# Fitting a minibinder to a cold-shock domain

The minibinder covered a surface made mostly of beta strands on its target, a CSD domain-containing protein from Vibrionaceae. This patch had a largely nonpolar middle and charged residues around the rim, and the 88-residue binder laid its own sheet across it.

Target sequence: MISHTGIIRSYNPTNRTGLITCDLGGDIRFFGANIASQGQPVSGSLVEFDMDDSSNSLQAVKIRFV

Starting binder: SMTLADAKRAFLERLPDRLRSVRLIHDARQGILYVFLRLKDGGIAGFMVELRSDGDVDVGFSEPARVFSESEKRTAVEIALEFLRRAN

Predicted starting complex, target first:
């Protein structure tokens, strides 16, 4: 599986959702439960992640702080 | 005015001659530049700079291997701000 790279754009800790800006362009939604490494999802963090399209919308999963 | 191509050229010219690539994503509506930097030796850095409408600046800088000196980080942020101030 090819991992992707992005920068955390935003994270709302109340509903535990956020956006990642992908290095190839576009934003992808993520949920805090899908963060797979230690650390807090702060704006500007560089991450690697997998894409999951099993729902009605594309989301980032297995999010790893680089 | 300053284009994304101008900004990319500035990163390549004003940072150490060891950059492999620069990818830039500009959110013009929010006034944010996202910057992805890769070094020839495999080091990586990423950051975002937001220029808010009231003139405040927010920076989120991440470099897991500490690939840049503090002066190089300042130069990178200055380039992003030059772009954000001149992109409109």
């Amino acid at each position: 599986m090819i991992s992707h790279t992005g920068i955390i754009r935003s994270y709302n800790p109340t509903n535990r959702t956020g956006l990642i800006t992908c290095d190839l362009g576009g934003d992808i939604r993520f949920f805090g439960a899908n963060i797979a490494s230690q650390g807090q999802p702060v704006s500007g963090s560089l991450v690697e992640f997998d894409m999951d399209d099993s729902s009605n919308s594309l989301q980032a999963v297995k999010i790893r702080f680089v | 005015s300053m284009t994304l191509a101008d900004a990319k050229r500035a990163f390549l010219e004003r940072l150490p001659d060891r950059l492999r690539s620069v990818r830039l994503i500009h959110d013009a509506r929010q006034g944010i530049l996202y910057v992805f930097l890769r070094l020839k030796d495999g080091g990586i850095a990423g950051f975002m700079v937001e220029l808010r409408s009231d003139g405040d600046v927010d920076v989120g800088f991440s470099e897991p291997a500490r690939v840049f000196s503090e002066s190089e980080k300042r130069t990178a942020v200055e380039i992003a701000l030059e772009f954000l101030r001149r992109a409109n």

All structures and binding effects here were computed, and none was checked by experiment. Each round applied one or two swaps to the parent sequence, meaning the best binder up to that point.

## 1. I44->R

Binder I44, on strand 3, rested against target L46 and V66. With arginine there, computed binding went up sharply. R44 kept the V66 contact and formed a salt bridge with target E48, while binder S62 gained a backbone hydrogen bond with target G44. The charge pairing probably helped outweigh the losses, which included hydrogen bonds to target R9 and T5. This variant became the parent sequence.

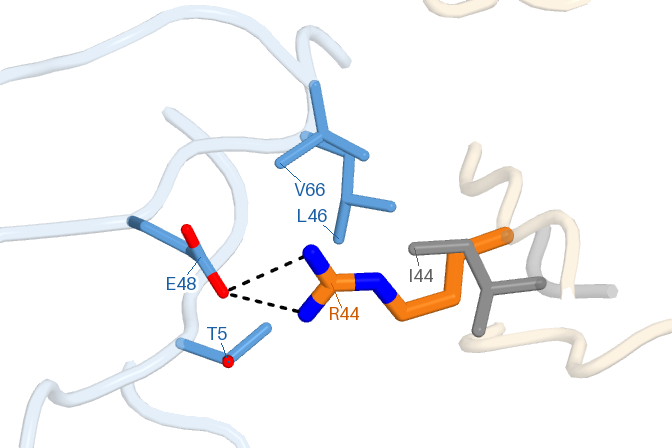
I44->R, with the old side chain in gray, the new one in orange, and target T5, L46, E48 and V66 in blue. The close-ups each come from a single predicted structure, whose polar contacts are dashed; the text goes by what most predictions agree on, which may be fewer bonds.

## 2. D27->E/G46->A

On the binder, D27 (strand 1) formed a salt bridge with target R9, and G46 (strand 3) grazed target I7, G44 and L46. The pair was expected to hurt badly, and no reliable bound arrangement emerged. A longer acid or a crowding methyl group could have been responsible.

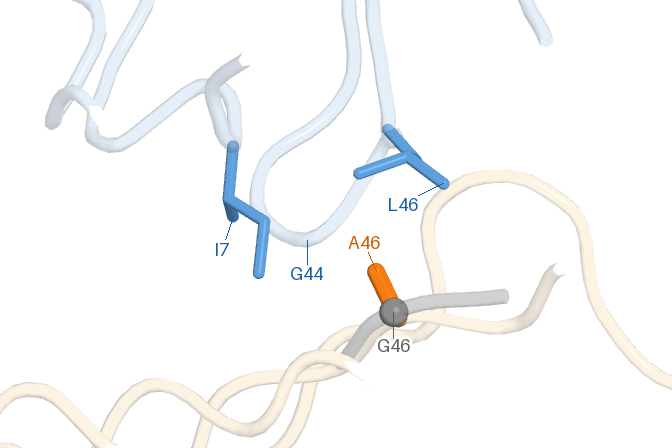
G46->A overlaid on the parent's pose, near target I7, G44 and L46.

## 3. F36->L

Binder F36, on strand 2, lay across target T5, G6, I7, D23 and L46. Leucine was predicted to destabilize the complex severely. The binder's placement became uncertain, perhaps because a smaller, branched side chain could not cover what the flat ring had.

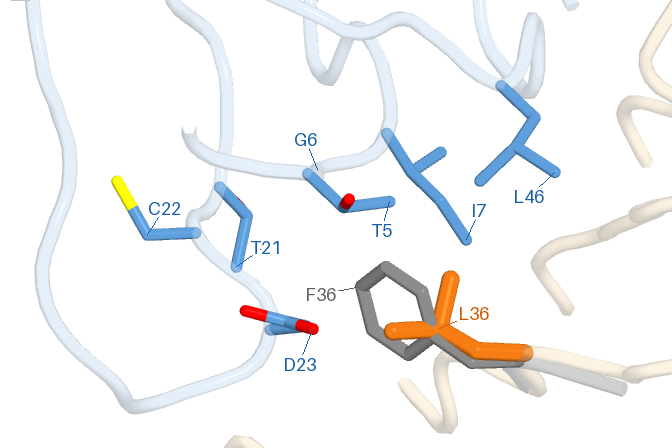
F36->L among target residues including G6, I7, D23 and L46.

## 4. D27->I

This swap replaced the binder aspartate paired with target R9. Computed binding fell steeply, leaving no dependable model of the contacts. Isoleucine cannot form a salt bridge, which likely explained the loss.

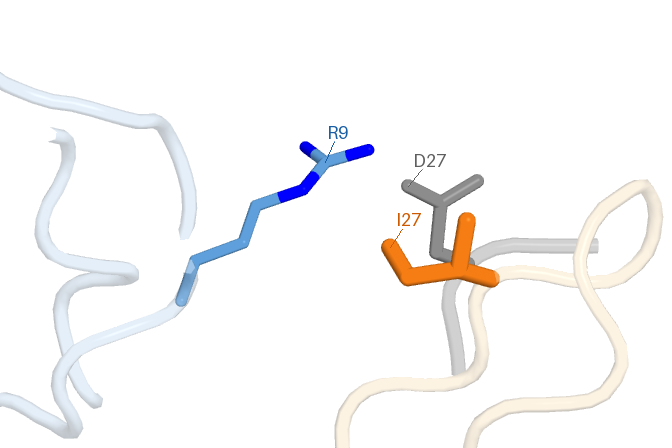
D27->I beside target R9.

## 5. I25->L/M48->E

Binder I25 (strand 1) touched target T21 and D23, while binder M48 (strand 3) touched target S43 and G44. Together the swaps were expected to hurt greatly, and the docking became unreliable. Burying a new charge may have been costly, but leucine's different branching could also have mattered.

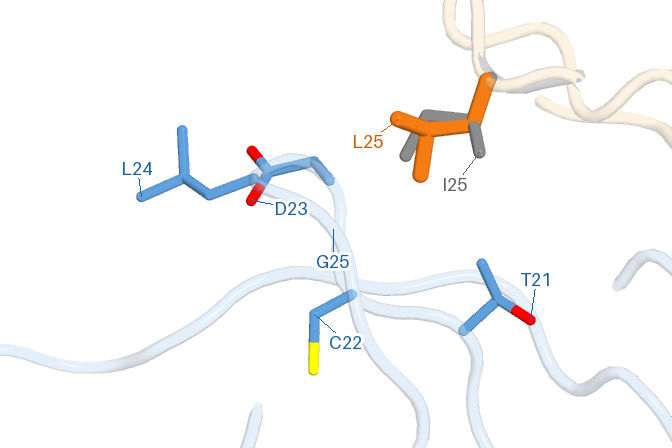
I25->L superimposed on the parent's pose, beside target T21 through G25.

## 6. F36->H

Histidine replaced the binder ring spanning target T5 to I7, D23 and L46. Computed binding dropped far below the parent's. No trustworthy contacts remained to inspect, but a smaller, more polar ring plausibly suited this patch poorly.

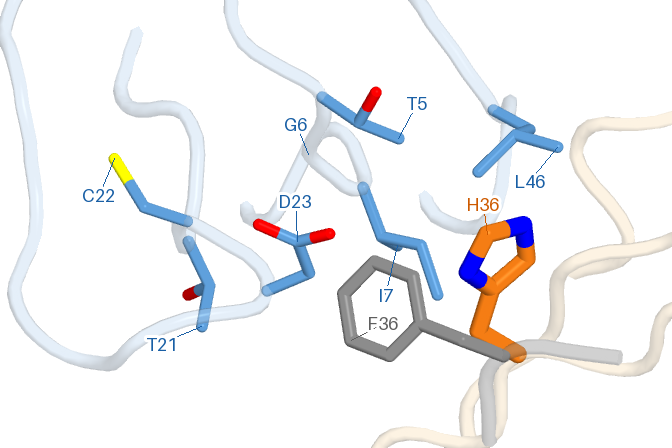
F36->H overlaid on the parent's pose, with target I7, D23, L46 and their neighbors.

## 7. R23->A/F36->D

Binder R23, on strand 1, lay against target D23 and hydrogen-bonded to its backbone, and binder F36 covered the central patch. The combination was predicted to be strongly destabilizing and gave no convincing complex. An acid near target D23 and two hydrophobic residues was a likely problem, although its effect could not be separated from the alanine's.

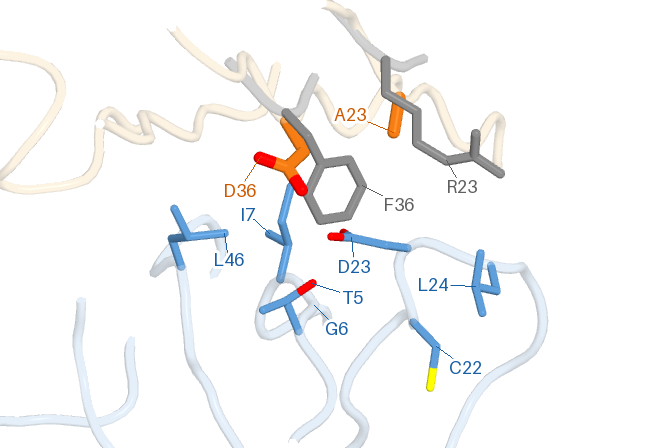
R23->A/F36->D near target residues including I7, D23, L24 and L46.

## 8. Y34->F

Binder Y34, on strand 2, contacted target I7, R9 and T21. Removing its hydroxyl was expected to help greatly. F34 kept all three contacts, and binder loop residue Q30 gained a hydrogen bond to target R9. The hydroxyl had lost its own bond to R9 in round 1, so it may have been a polar burden. The swap was carried forward.

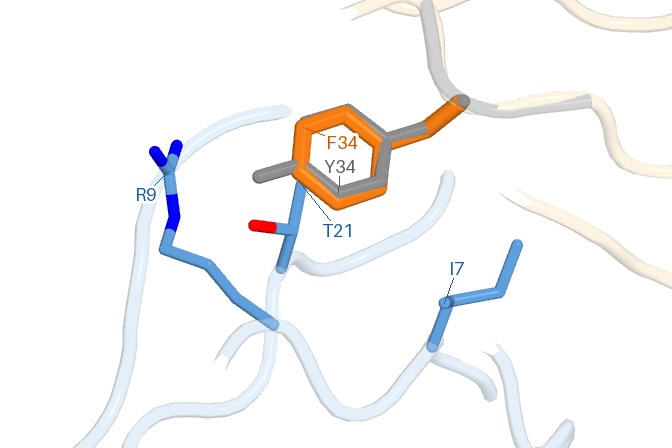
Y34->F against target I7, R9 and T21.

## 9. I25->V/P64->S

Binder I25 now touched only target T21, and binder P64, in helix 2, leaned on target V66. Computed binding went up. V25 met target T21 and D23, S64 hydrogen-bonded to the backbone of target V66, and binder M48 reached target I7. Closer seating, the new bond or both may have contributed. Both swaps entered the parent sequence.

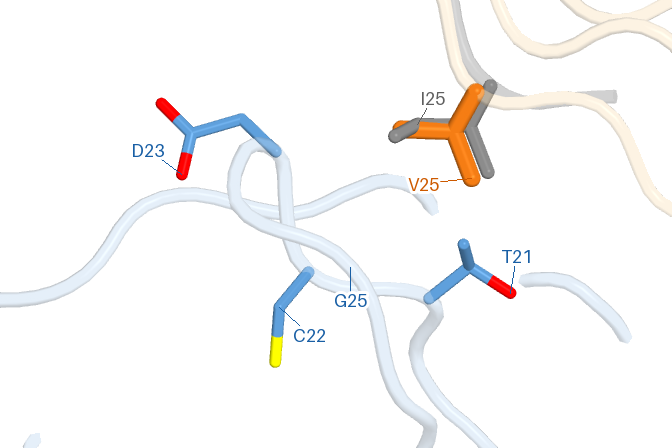
I25->V beside target T21, C22, D23 and G25.

## 10. R23->M/S62->Q

Binder R23 touched target D23. In a binder loop, S62 contacted target S45 and L46 and shared a backbone hydrogen bond with target G44. These swaps were predicted to destabilize the complex heavily, and its geometry became doubtful. Glutamine might have crowded the backbone pairing, though methionine was not tried alone.

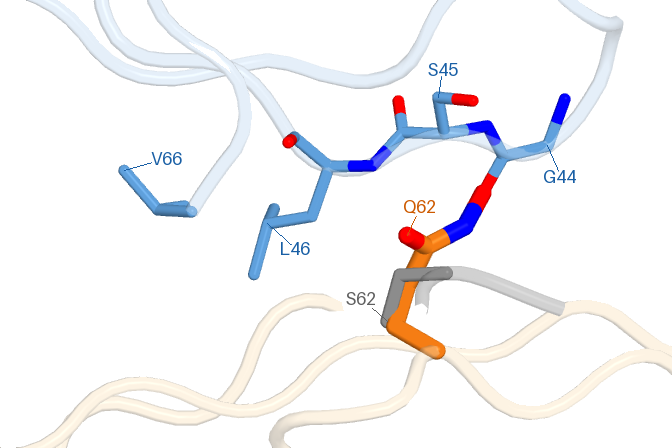
S62->Q near target G44, S45, L46 and V66.

## 11. I32->M/F34->R

On binder strand 2, I32 just brushed target R9, while F34 sat on target I7, R9 and T21. Computed binding plunged, and the binder could not be placed with confidence. Repulsion between the new arginine and target R9 was one possible cause, with methionine's share unknown.

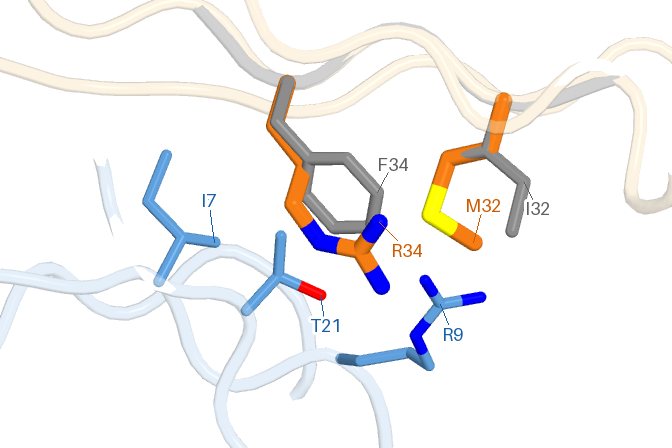
I32->M/F34->R laid over the parent's pose, with target I7, R9 and T21.

## 12. R23->N

Binder R23 still rested on target D23. Asparagine left computed binding about level, so the parent sequence stayed. N23 hydrogen-bonded to the backbone of target D23, suggesting that a positive charge was dispensable here.

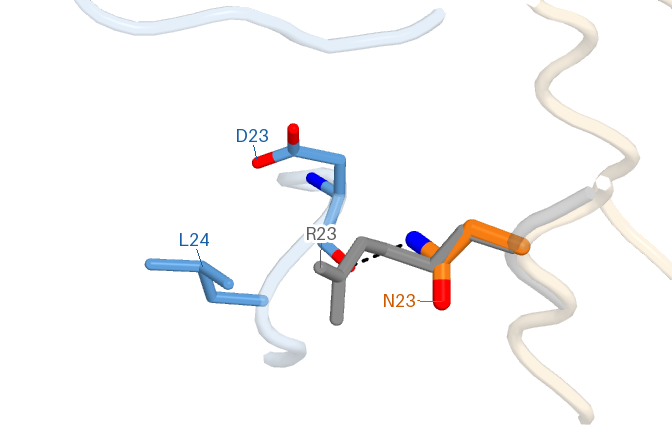
R23->N next to target D23 and L24.

## 13. F36->H

In the current parent sequence, binder F36 touched target T5, G6, I7, C22, D23 and L46. Histidine was again expected to hurt substantially. H36 hydrogen-bonded to target D23 and kept L46, but lost the other four partners. Binder R44 and M48 also lost some packing. One polar bond apparently could not repay that much coverage.

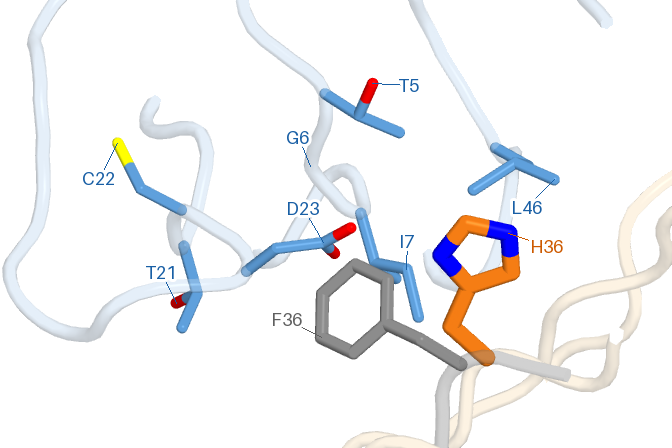
F36->H facing target T5 to I7, T21 to D23, and L46.

## 14. F34->Y

This swap restored the hydroxyl on the binder ring touching target I7, R9 and T21. Computed binding went down. Y34 kept those contacts and hydrogen-bonded to target T21, but the bond from binder Q30 to target R9 disappeared. As in round 8, the hydroxyl seemed to interfere with that arrangement.

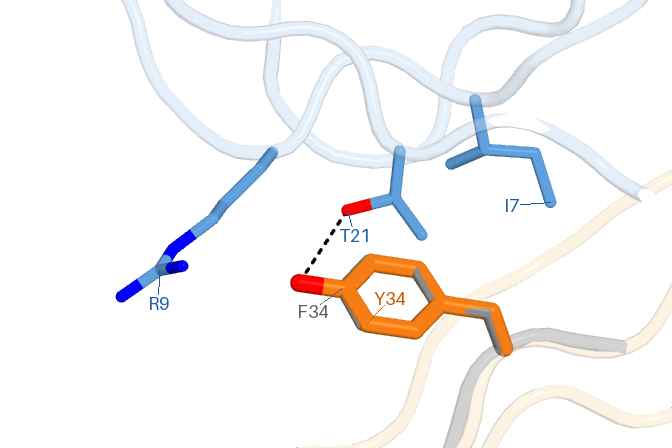
F34->Y alongside target I7, R9 and T21.

## 15. F36->Y/S64->F

Binder F36 covered the central patch, and binder S64 bonded to the backbone of target V66. A large destabilization was predicted. Y36 hydrogen-bonded to the backbone of target T21 and C22 but lost T5, while F64 traded serine's bond for packing against target F65 and V66. Binder Q30 also let go of target R9. The new contacts seemingly did not offset the lost ones, and neither swap could be singled out.

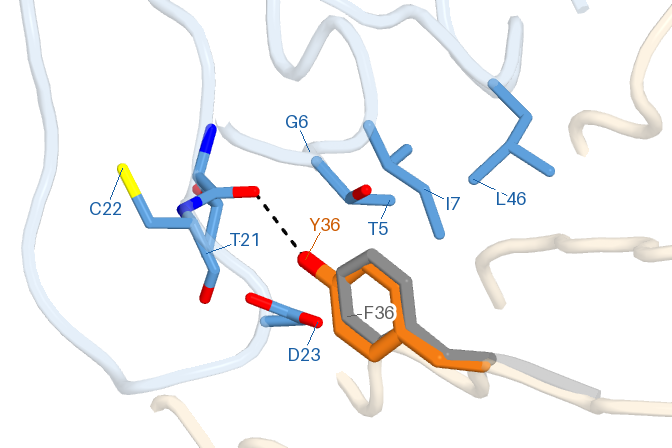
F36->Y with target residues including I7, T21, C22 and L46.

## 16. G46->Q/S62->W

Binder G46 skimmed target I7, G44 and L46, and binder S62 lay along target G44 to L46. Enlarging both was expected to hurt severely. No credible binding mode emerged, possibly because added bulk at either site held the chains apart.

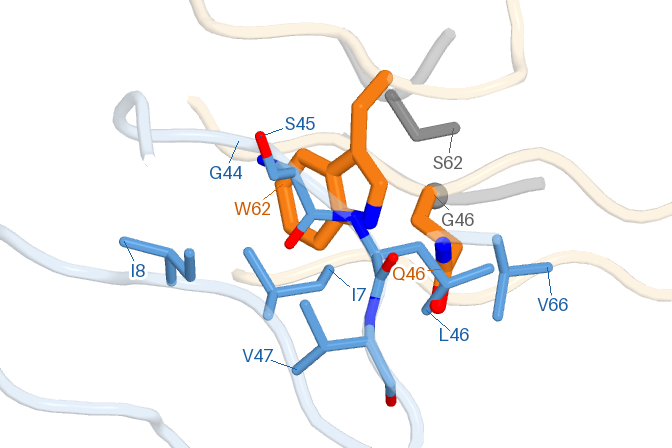
G46->Q/S62->W placed on the parent's pose, near target residues including I7, G44, S45 and L46.

## 17. T75->L/N88->Q

Neither binder T75, in helix 3, nor the binder's terminal N88 made steady contact with the target. Computed binding was essentially unchanged. The replacements also stayed off the interface, which probably explained the result, and they were not kept.

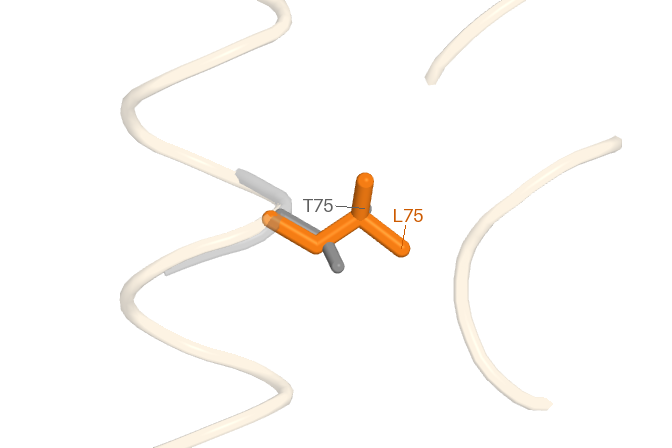
T75->L, with no target residue close enough to show.

## What the predictions favored

The best design came from round 9 and carried I25->V/Y34->F/I44->R/P64->S. Its computed binding was far above that of the start, and its interface was modeled with confidence.

Final binder: SMTLADAKRAFLERLPDRLRSVRLVHDARQGILFVFLRLKDGGRAGFMVELRSDGDVDVGFSESARVFSESEKRTAVEIALEFLRRAN

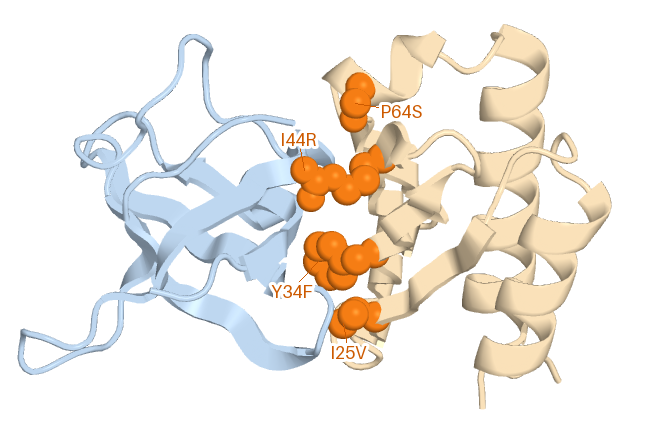
The final complex, with the target in pale blue, the binder in pale orange and the changed side chains as orange spheres.

The predictions favored two binder phenylalanines at the center: F36 over target I7, L46 and their neighbors, and F34 over target I7, R9 and T21. At the rim they favored complementary charges, with binder D27 facing target R9 and binder R44 facing target E48. Binder Q30 supplied a further hydrogen bond to target R9.

Around that core, the best binder had nonpolar V25 and M48, a tiny G46, and serines at 62 and 64 that bonded to the target backbone, although these positions were only changed in pairs. Binder position 23 accepted arginine or asparagine. The models argued against a smaller or more polar residue at binder position 36, a hydroxyl at 34 and loss of the acid at 27, and more tentatively against bulk at 46 or 62 and an acid at 48.